Mutations in a nanobody designed against a PAAR domain-containing protein from Cupriavidus numazuensis

Target sequence: MIAISAVERHCECPSIACEGDKLSSGGFIASGSDTMTILGRRVARVGDLVSCPLPGHGVNQLIEGSNMVTDNGKAVVMHGHRAACGCFVLAYGDHGVVL

Starting nanobody, numbered sequentially: QVQLQESGGGLVQAGGSLRLSCAASERLSNNLMMGWFRQGPGKEREFAAAILVKYGVPYYADSVKGRFTISRDNDKNTVYLQMNSLKPDDTAVYYCAARRYSSSLGEFTPENVDYWGQGTQVTVSS

The predicted pose of the binder on its target:
Amino acid sequence: MIAISAVERHCECPSIACEGDKLSSGGFIASGSDTMTILGRRVARVGDLVSCPLPGHGVNQLIEGSNMVTDNGKAVVMHGHRAACGCFVLAYGDHGVVL
Amino acid sequence: QVQLQESGGGLVQAGGSLRLSCAASERLSNNLMMGWFRQGPGKEREFAAAILVKYGVPYYADSVKGRFTISRDNDKNTVYLQMNSLKPDDTAVYYCAARRYSSSLGEFTPENVDYWGQGTQVTVSS
Repeated sequence: MIAISAVERHCECPSIACEGDKLSSGGFIASGSDTMTILGRRVARVGDLVSCPLPGHGVNQLIEGSNMVTDNGKAVVMHGHRAACGCFVLAYGDHGVVL
Repeated sequence: QVQLQESGGGLVQAGGSLRLSCAASERLSNNLMMGWFRQGPGKEREFAAAILVKYGVPYYADSVKGRFTISRDNDKNTVYLQMNSLKPDDTAVYYCAARRYSSSLGEFTPENVDYWGQGTQVTVSS
């Protein structure tokens, strides 16, 4: 499940997003799972909230997630997945990835 | 088991201001978000304003943006709604609402509110 590499490159699988991770807009993921955490951070699922600073975006929800990893039936969100406002999740490098 | 008690409603002339309070029986931080819904005469209950409790981030329905300000005081376990430039269309019963982390995902709607207050009437006369 979690692969953190000390070699020249990280695993090529997308990193799992968690509450607090950034959006491409400079926003962030504002909620996450009560049941699934990685390094003490709540894992983000489709339906979790984001706060986006762009005009007209505001607080909205994550709408894309993994086909393979779920938390109580809700798809887990990865790096590059989108919020409803169209902005992308940035979940780089220092926590778990889907293998 | 969470109790939410609204106060501060009343009668006010158009253009006036009111401040609503919602006192919670437990720490605000137990909630993902808290906020206010309102129900006008003959209308369905609709979202007005909310705050993401952990981050202090407010957000508003378009109909109240720029006129209403939501805030909270964690020490007093209280959420406030400052309502300025009131219009007759703002006449409604205002309900405090709270949503836990463990509730349904998605936008803040009446269906995913975990606890409601009993409501406080705001009447804006022309």

All structures and effects on binding described here were computed, not measured.

The first candidate combined L52V and Y59F in CDR2 with E107M in CDR3, and scored far below the starting design. Binder L52 and Y59 had both rested against target V59, while E107 grazed target Q61. The model could not place the variant reliably, leaving the cause unresolved.

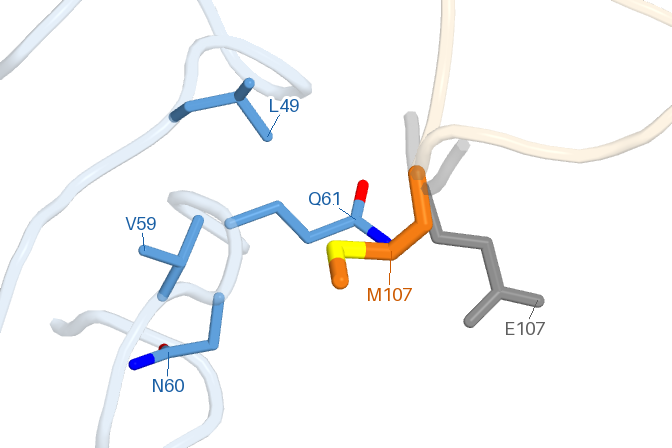
E107M near target L49, V59, N60 and Q61, overlaid on the earlier pose, with the old side chain gray, the new one orange and target residues blue. These views use one predicted model apiece and draw its polar contacts as dashes; the text goes by what most predictions agree on, which may be fewer bonds.

Y55W, S102K and G106S together were predicted to be very harmful. Binder Y55 had hydrogen-bonded to target E19 and lain against F28 and A30, while the backbones of S102 and G106 bonded to target D34 and G47, respectively. All three replacements added bulk, and no dependable complex emerged.

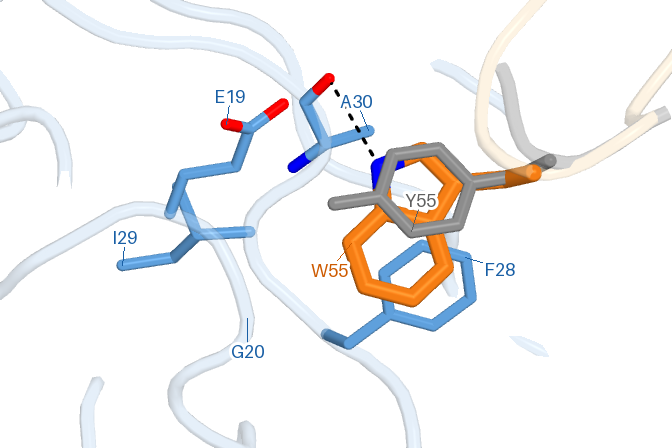
Y55W beside target E19, F28 and A30.

Y101R alone, in CDR3, made the nanobody less likely to bind, by the model. The tyrosine had packed against target R42. Arginine kept that contact and formed a salt bridge with target E19, but brought its positive charge near R42. Binder V57 gained contact with target F28, while L105 lost target R45. In this loop, repulsion and lost packing may have outweighed the gains.

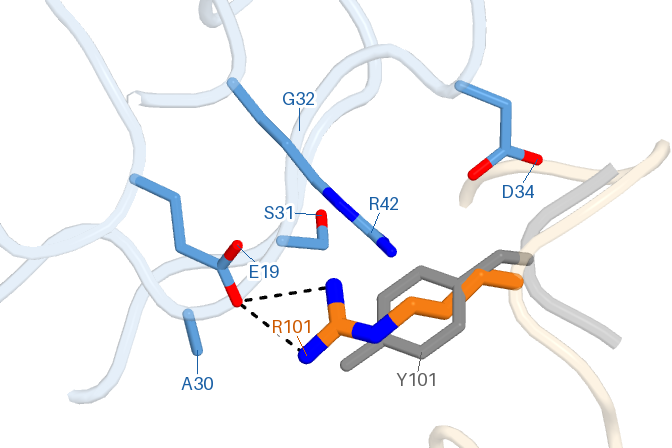
Y101R with target E19 and R42.

The next candidate paired Y101R with S102G and L105T, and scored above the starting design. R101 again bridged to target E19 near R42. G102 gave up the backbone bond to target D34, and T105 packed on target G47, D48 and K74 but not R45. Since Y101R alone had been unfavorable, one or both partners evidently mattered, perhaps because flexible glycine let the loop accommodate the arginine. This became the running best.

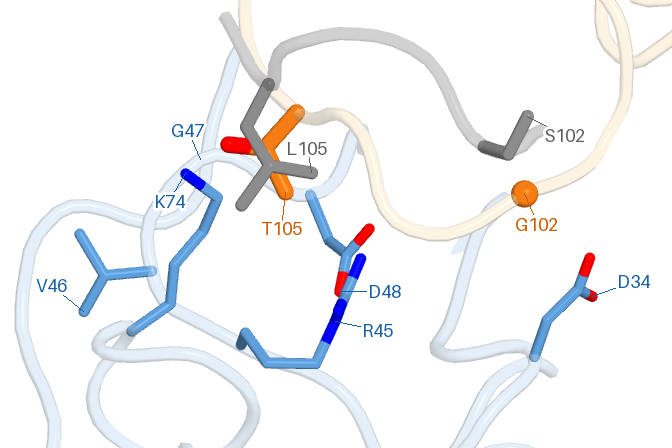
L105T and S102G with target D34, R45, G47, D48 and K74.

Adding G106S was predicted to be strongly harmful. The serine hydrogen-bonded to target S31 and D48 and touched L49, but the glycine's backbone bond to target G47 disappeared, and binder T105 lost its packing on G47 and K74. Even a small side chain apparently disturbed the loop's close fit.

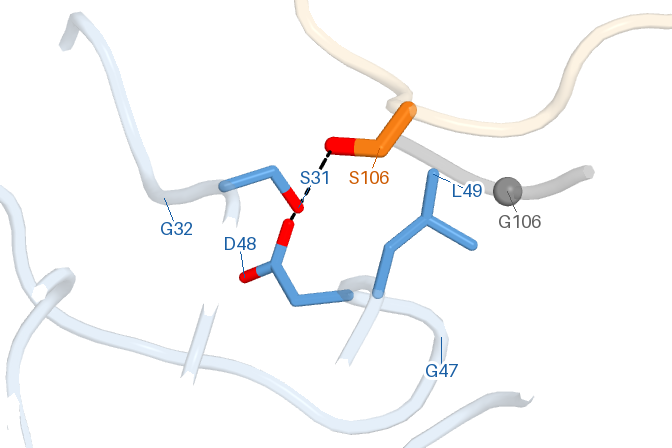
G106S near target S31, G47, D48 and L49, with the old binder overlaid on the new pose.

With L52M, R101H and S103W, the design fell far below the running best. These replaced the leucine on target V59, the arginine paired with target E19, and a serine whose backbone bonded to target R45. Histidine, mostly neutral, would poorly sustain a salt bridge, but the pose was too uncertain to single out a cause.

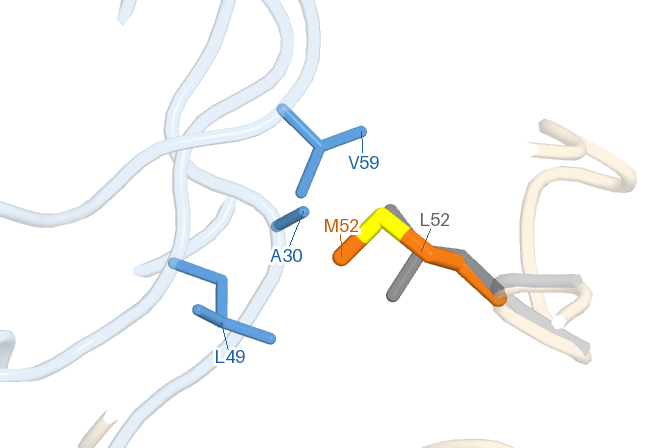
L52M near target A30, L49 and V59.

N31F, in CDR1, was predicted to be harmless, leaving the design about level with the running best. Neither asparagine nor phenylalanine touched the target consistently, which probably explained the tolerance. It was not kept at this stage.

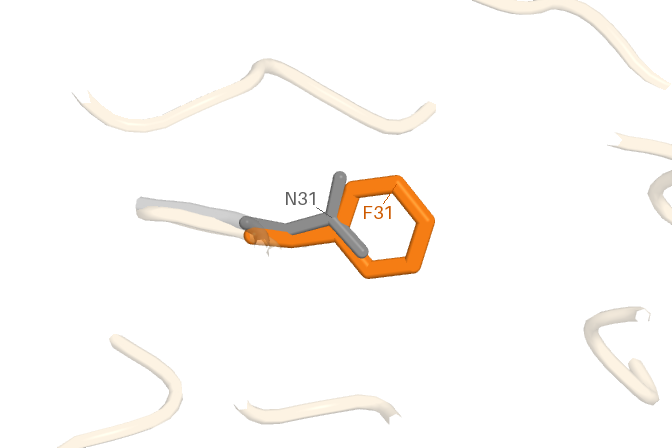
N31F, with no target residue close enough to draw.

By the model, a candidate carrying Y59K, S104V and G106F was far less likely to bind. Binder Y59 had covered target V59, and S104 had brushed target R45. No reliable pose was obtained, although the earlier serine result suggested that phenylalanine would fit poorly where G106 met target G47.

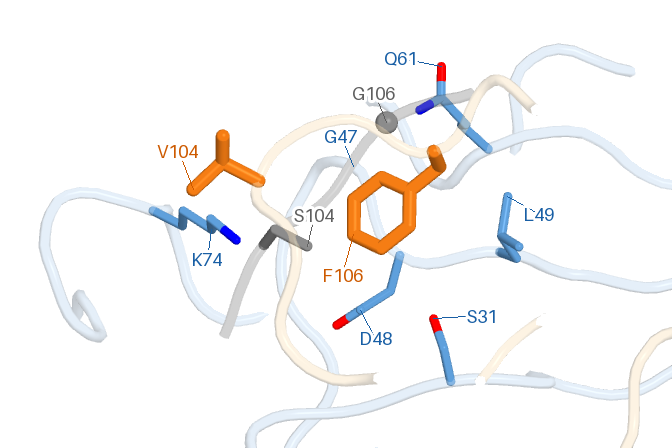
G106F and S104V near target G47, D48, L49 and K74.

R101K, G102Y and T105H, all in CDR3, scored far below the running best. Lysine retained the charge that had paired with target E19, but rings replaced the small residues lying by target D34 and K74. Crowding was plausible, though the model gave no trustworthy complex to confirm it.

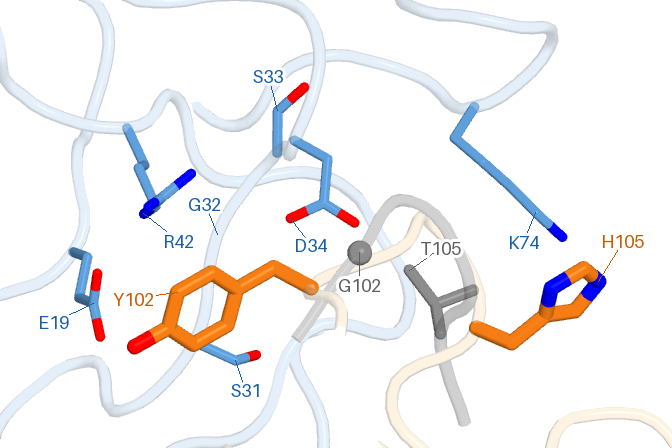
T105H and G102Y near target G32, D34, R42 and K74.

E107L, also in CDR3, was predicted to be helpful. Glutamate had only grazed target Q61, whereas leucine lightly touched target L49, V59, N60 and Q61. An uncharged, hydrophobic side chain probably suited this partly nonpolar patch, where a carboxylate would shed water without gaining a salt bridge. The mutation joined the running best.

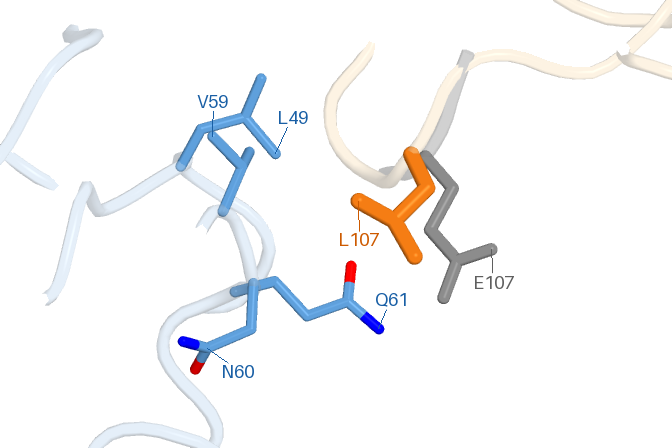
E107L with target L49, V59, N60 and Q61.

The combination Y55R, G102L and T105S was much less likely to bind, by the model. It removed the ring on target F28 and A30, added bulk near target G32 and D34, and trimmed the residue against target G47 and K74. Arginine might in principle have paired with target E19, but no credible pose was found.

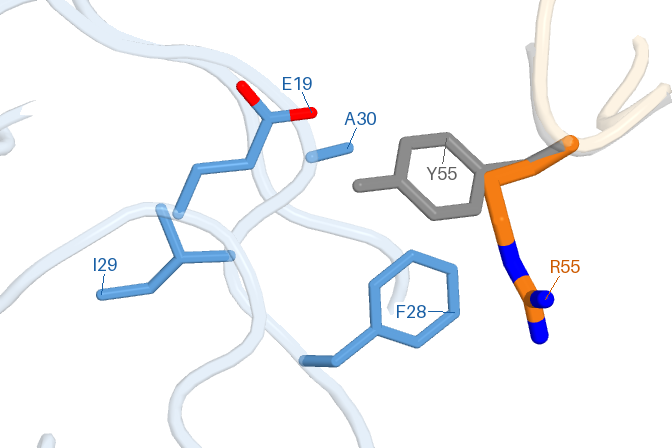
Y55R near target E19, F28 and A30, overlaid on the earlier pose.

N31F and M33D in CDR1, together with T105L, scored above the running best and replaced it. Binder F31 still made no lasting contact, and D33 only grazed target L49, where methionine had packed. The restored L105 spanned target R45, G47, D48 and K74, and G102 gained a backbone hydrogen bond to R45. Leucine's longer reach was a plausible explanation, although its contribution was not isolated.

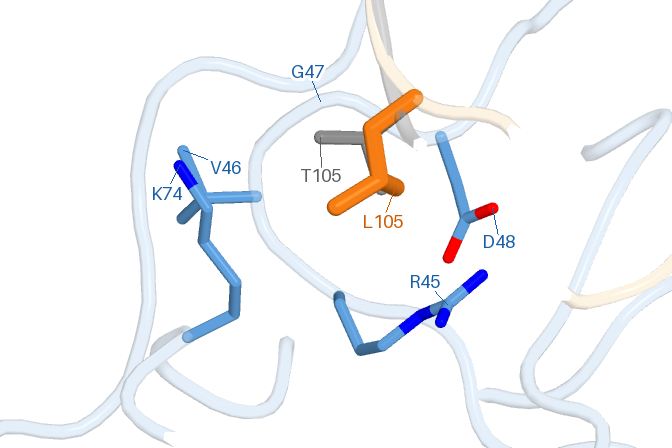
T105L with target R45, G47, D48 and K74.

On its own, L52T was predicted to be very harmful. Leucine had packed on target V59, but the shorter, polar threonine merely brushed target L49. Binder V57 gained contact with target S51, while Y55 lost its hydrogen bond to target E19. This suggested that leucine both covered a hydrophobic spot and helped position CDR2.

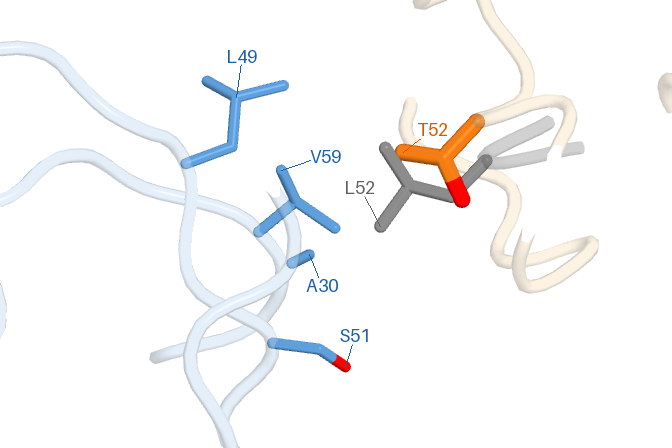
L52T near target A30, L49, S51 and V59.

A candidate with L32T, V57E and R101E ranked far below the running best. Binder T32 loosened leucine's packing on target S31 and L49, while E57 gained a hydrogen bond to target S51. E101 formed a salt bridge with target R42 but sat near the like-charged E19, and G102 lost its bond to target R45. The new polar contacts apparently did not compensate for the losses.

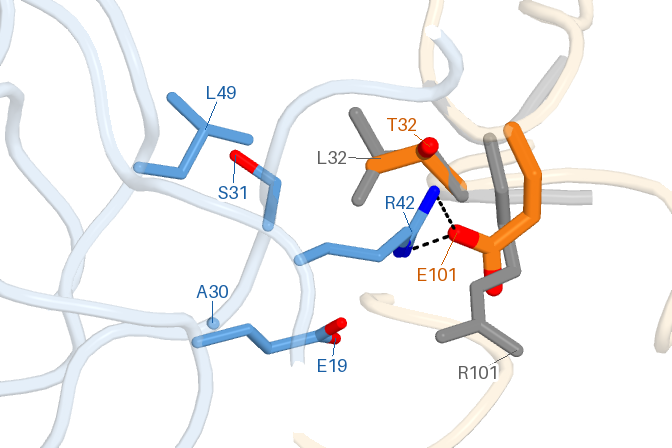
R101E and L32T with target E19, S31, R42 and L49.

L32F, Y55F and L107W made binding far less likely, by the model. Binder F32 kept target S31 and L49, and F55 kept its packing but lacked the hydroxyl that had bonded to target E19. W107 extended leucine's contact with target N60 to L49, V59 and Q61, hydrogen-bonding to the last. Binder V57 and R101 also gained packing, but L52 lost target V59, and both G102 and L105 lost target R45. The missing hydroxyl or displacement by the larger rings could have been responsible.

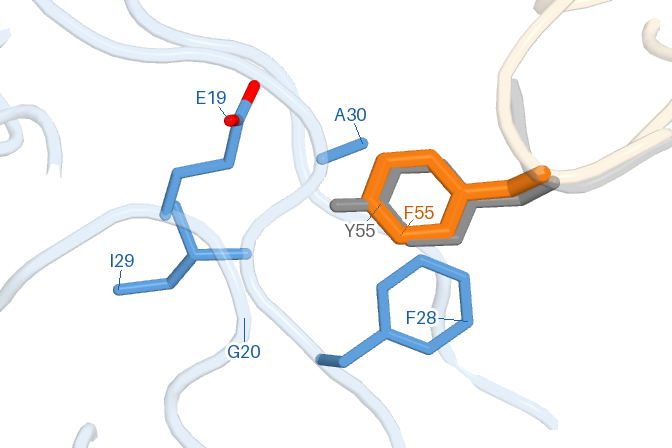
Y55F with target E19, F28 and A30.

The model predicted Y55T, V57W and G102Y to be severely harmful as a set. They shortened the residue reaching target E19, enlarged one that had skimmed target F28, S51 and V59, and replaced the glycine bonded to target R45. The variant could not be positioned with confidence, so their effects remained inseparable.

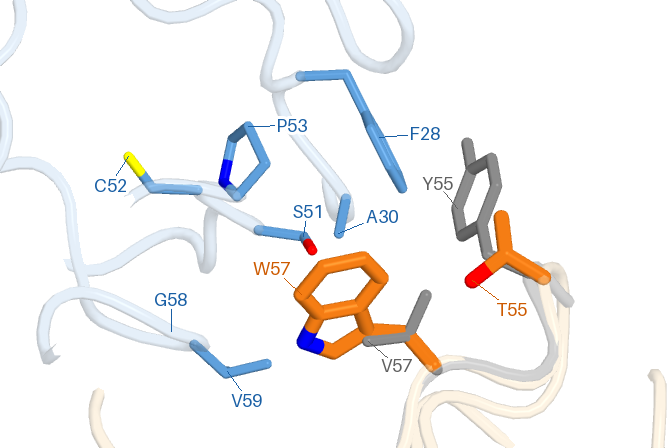
Y55T and V57W near target F28, A30, S51 and V59, overlaid on the earlier pose.

R99K, S103I and L105G scored far below the running best. Binder R99 and S103 had only lightly touched target L49 and D34, respectively, whereas L105 had packed along target R45, G47, D48 and K74. Removing that side chain was a likely cost, though no reliable structure showed it.

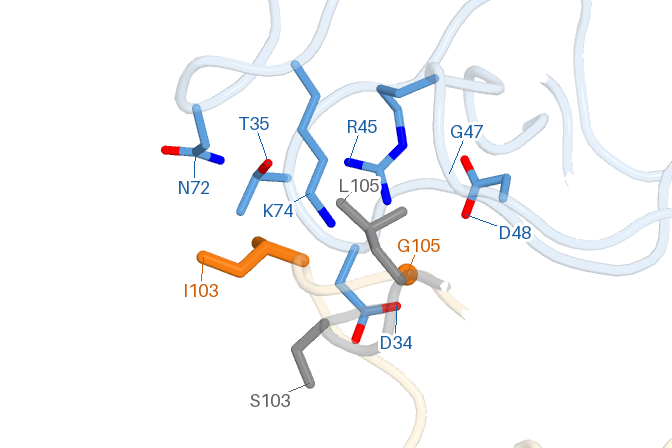
L105G and S103I near target D34, R45, G47, D48 and K74.

The best design overall was the twelfth candidate, which carried N31F, M33D, Y101R, S102G and E107L, with leucine restored at 105. It scored far above the start, and its predicted interface was confident.

Final nanobody: QVQLQESGGGLVQAGGSLRLSCAASERLSNFLDMGWFRQGPGKEREFAAAILVKYGVPYYADSVKGRFTISRDNDKNTVYLQMNSLKPDDTAVYYCAARRRGSSLGLFTPENVDYWGQGTQVTVSS

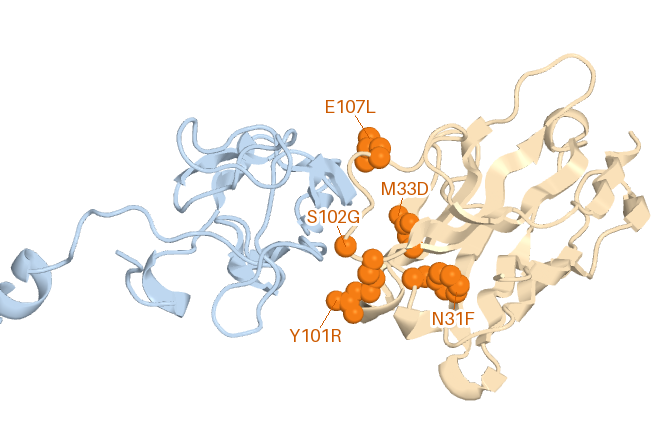
The final complex, with the target pale blue, the binder pale orange and side chains differing from the start as orange spheres.

For this target, the predictions favored hydrophobic cover of L49 and V59 by binder L32, L52 and Y59, with leucine rather than glutamate at 107, beside target N60. They favored surrounding target E19 with salt bridges from binder K54 and R101 and a hydrogen bond from Y55, whose ring lay on target F28 and A30. The arginine was favorable only with accompanying CDR3 changes. That loop did best with glycines at 102 and 106, bonding through their backbones to target R45 and G47, and leucine at 105 reaching from target R45 to K74, although threonine also served in an improved candidate.

The clearest things to avoid were a side chain at binder position 106 and a short, polar one at 52. Replacing Y55 or putting bulk at 102 also accompanied large predicted losses, though only in combinations. New hydrogen bonds did not rescue candidates that lost established backbone bonds and packing.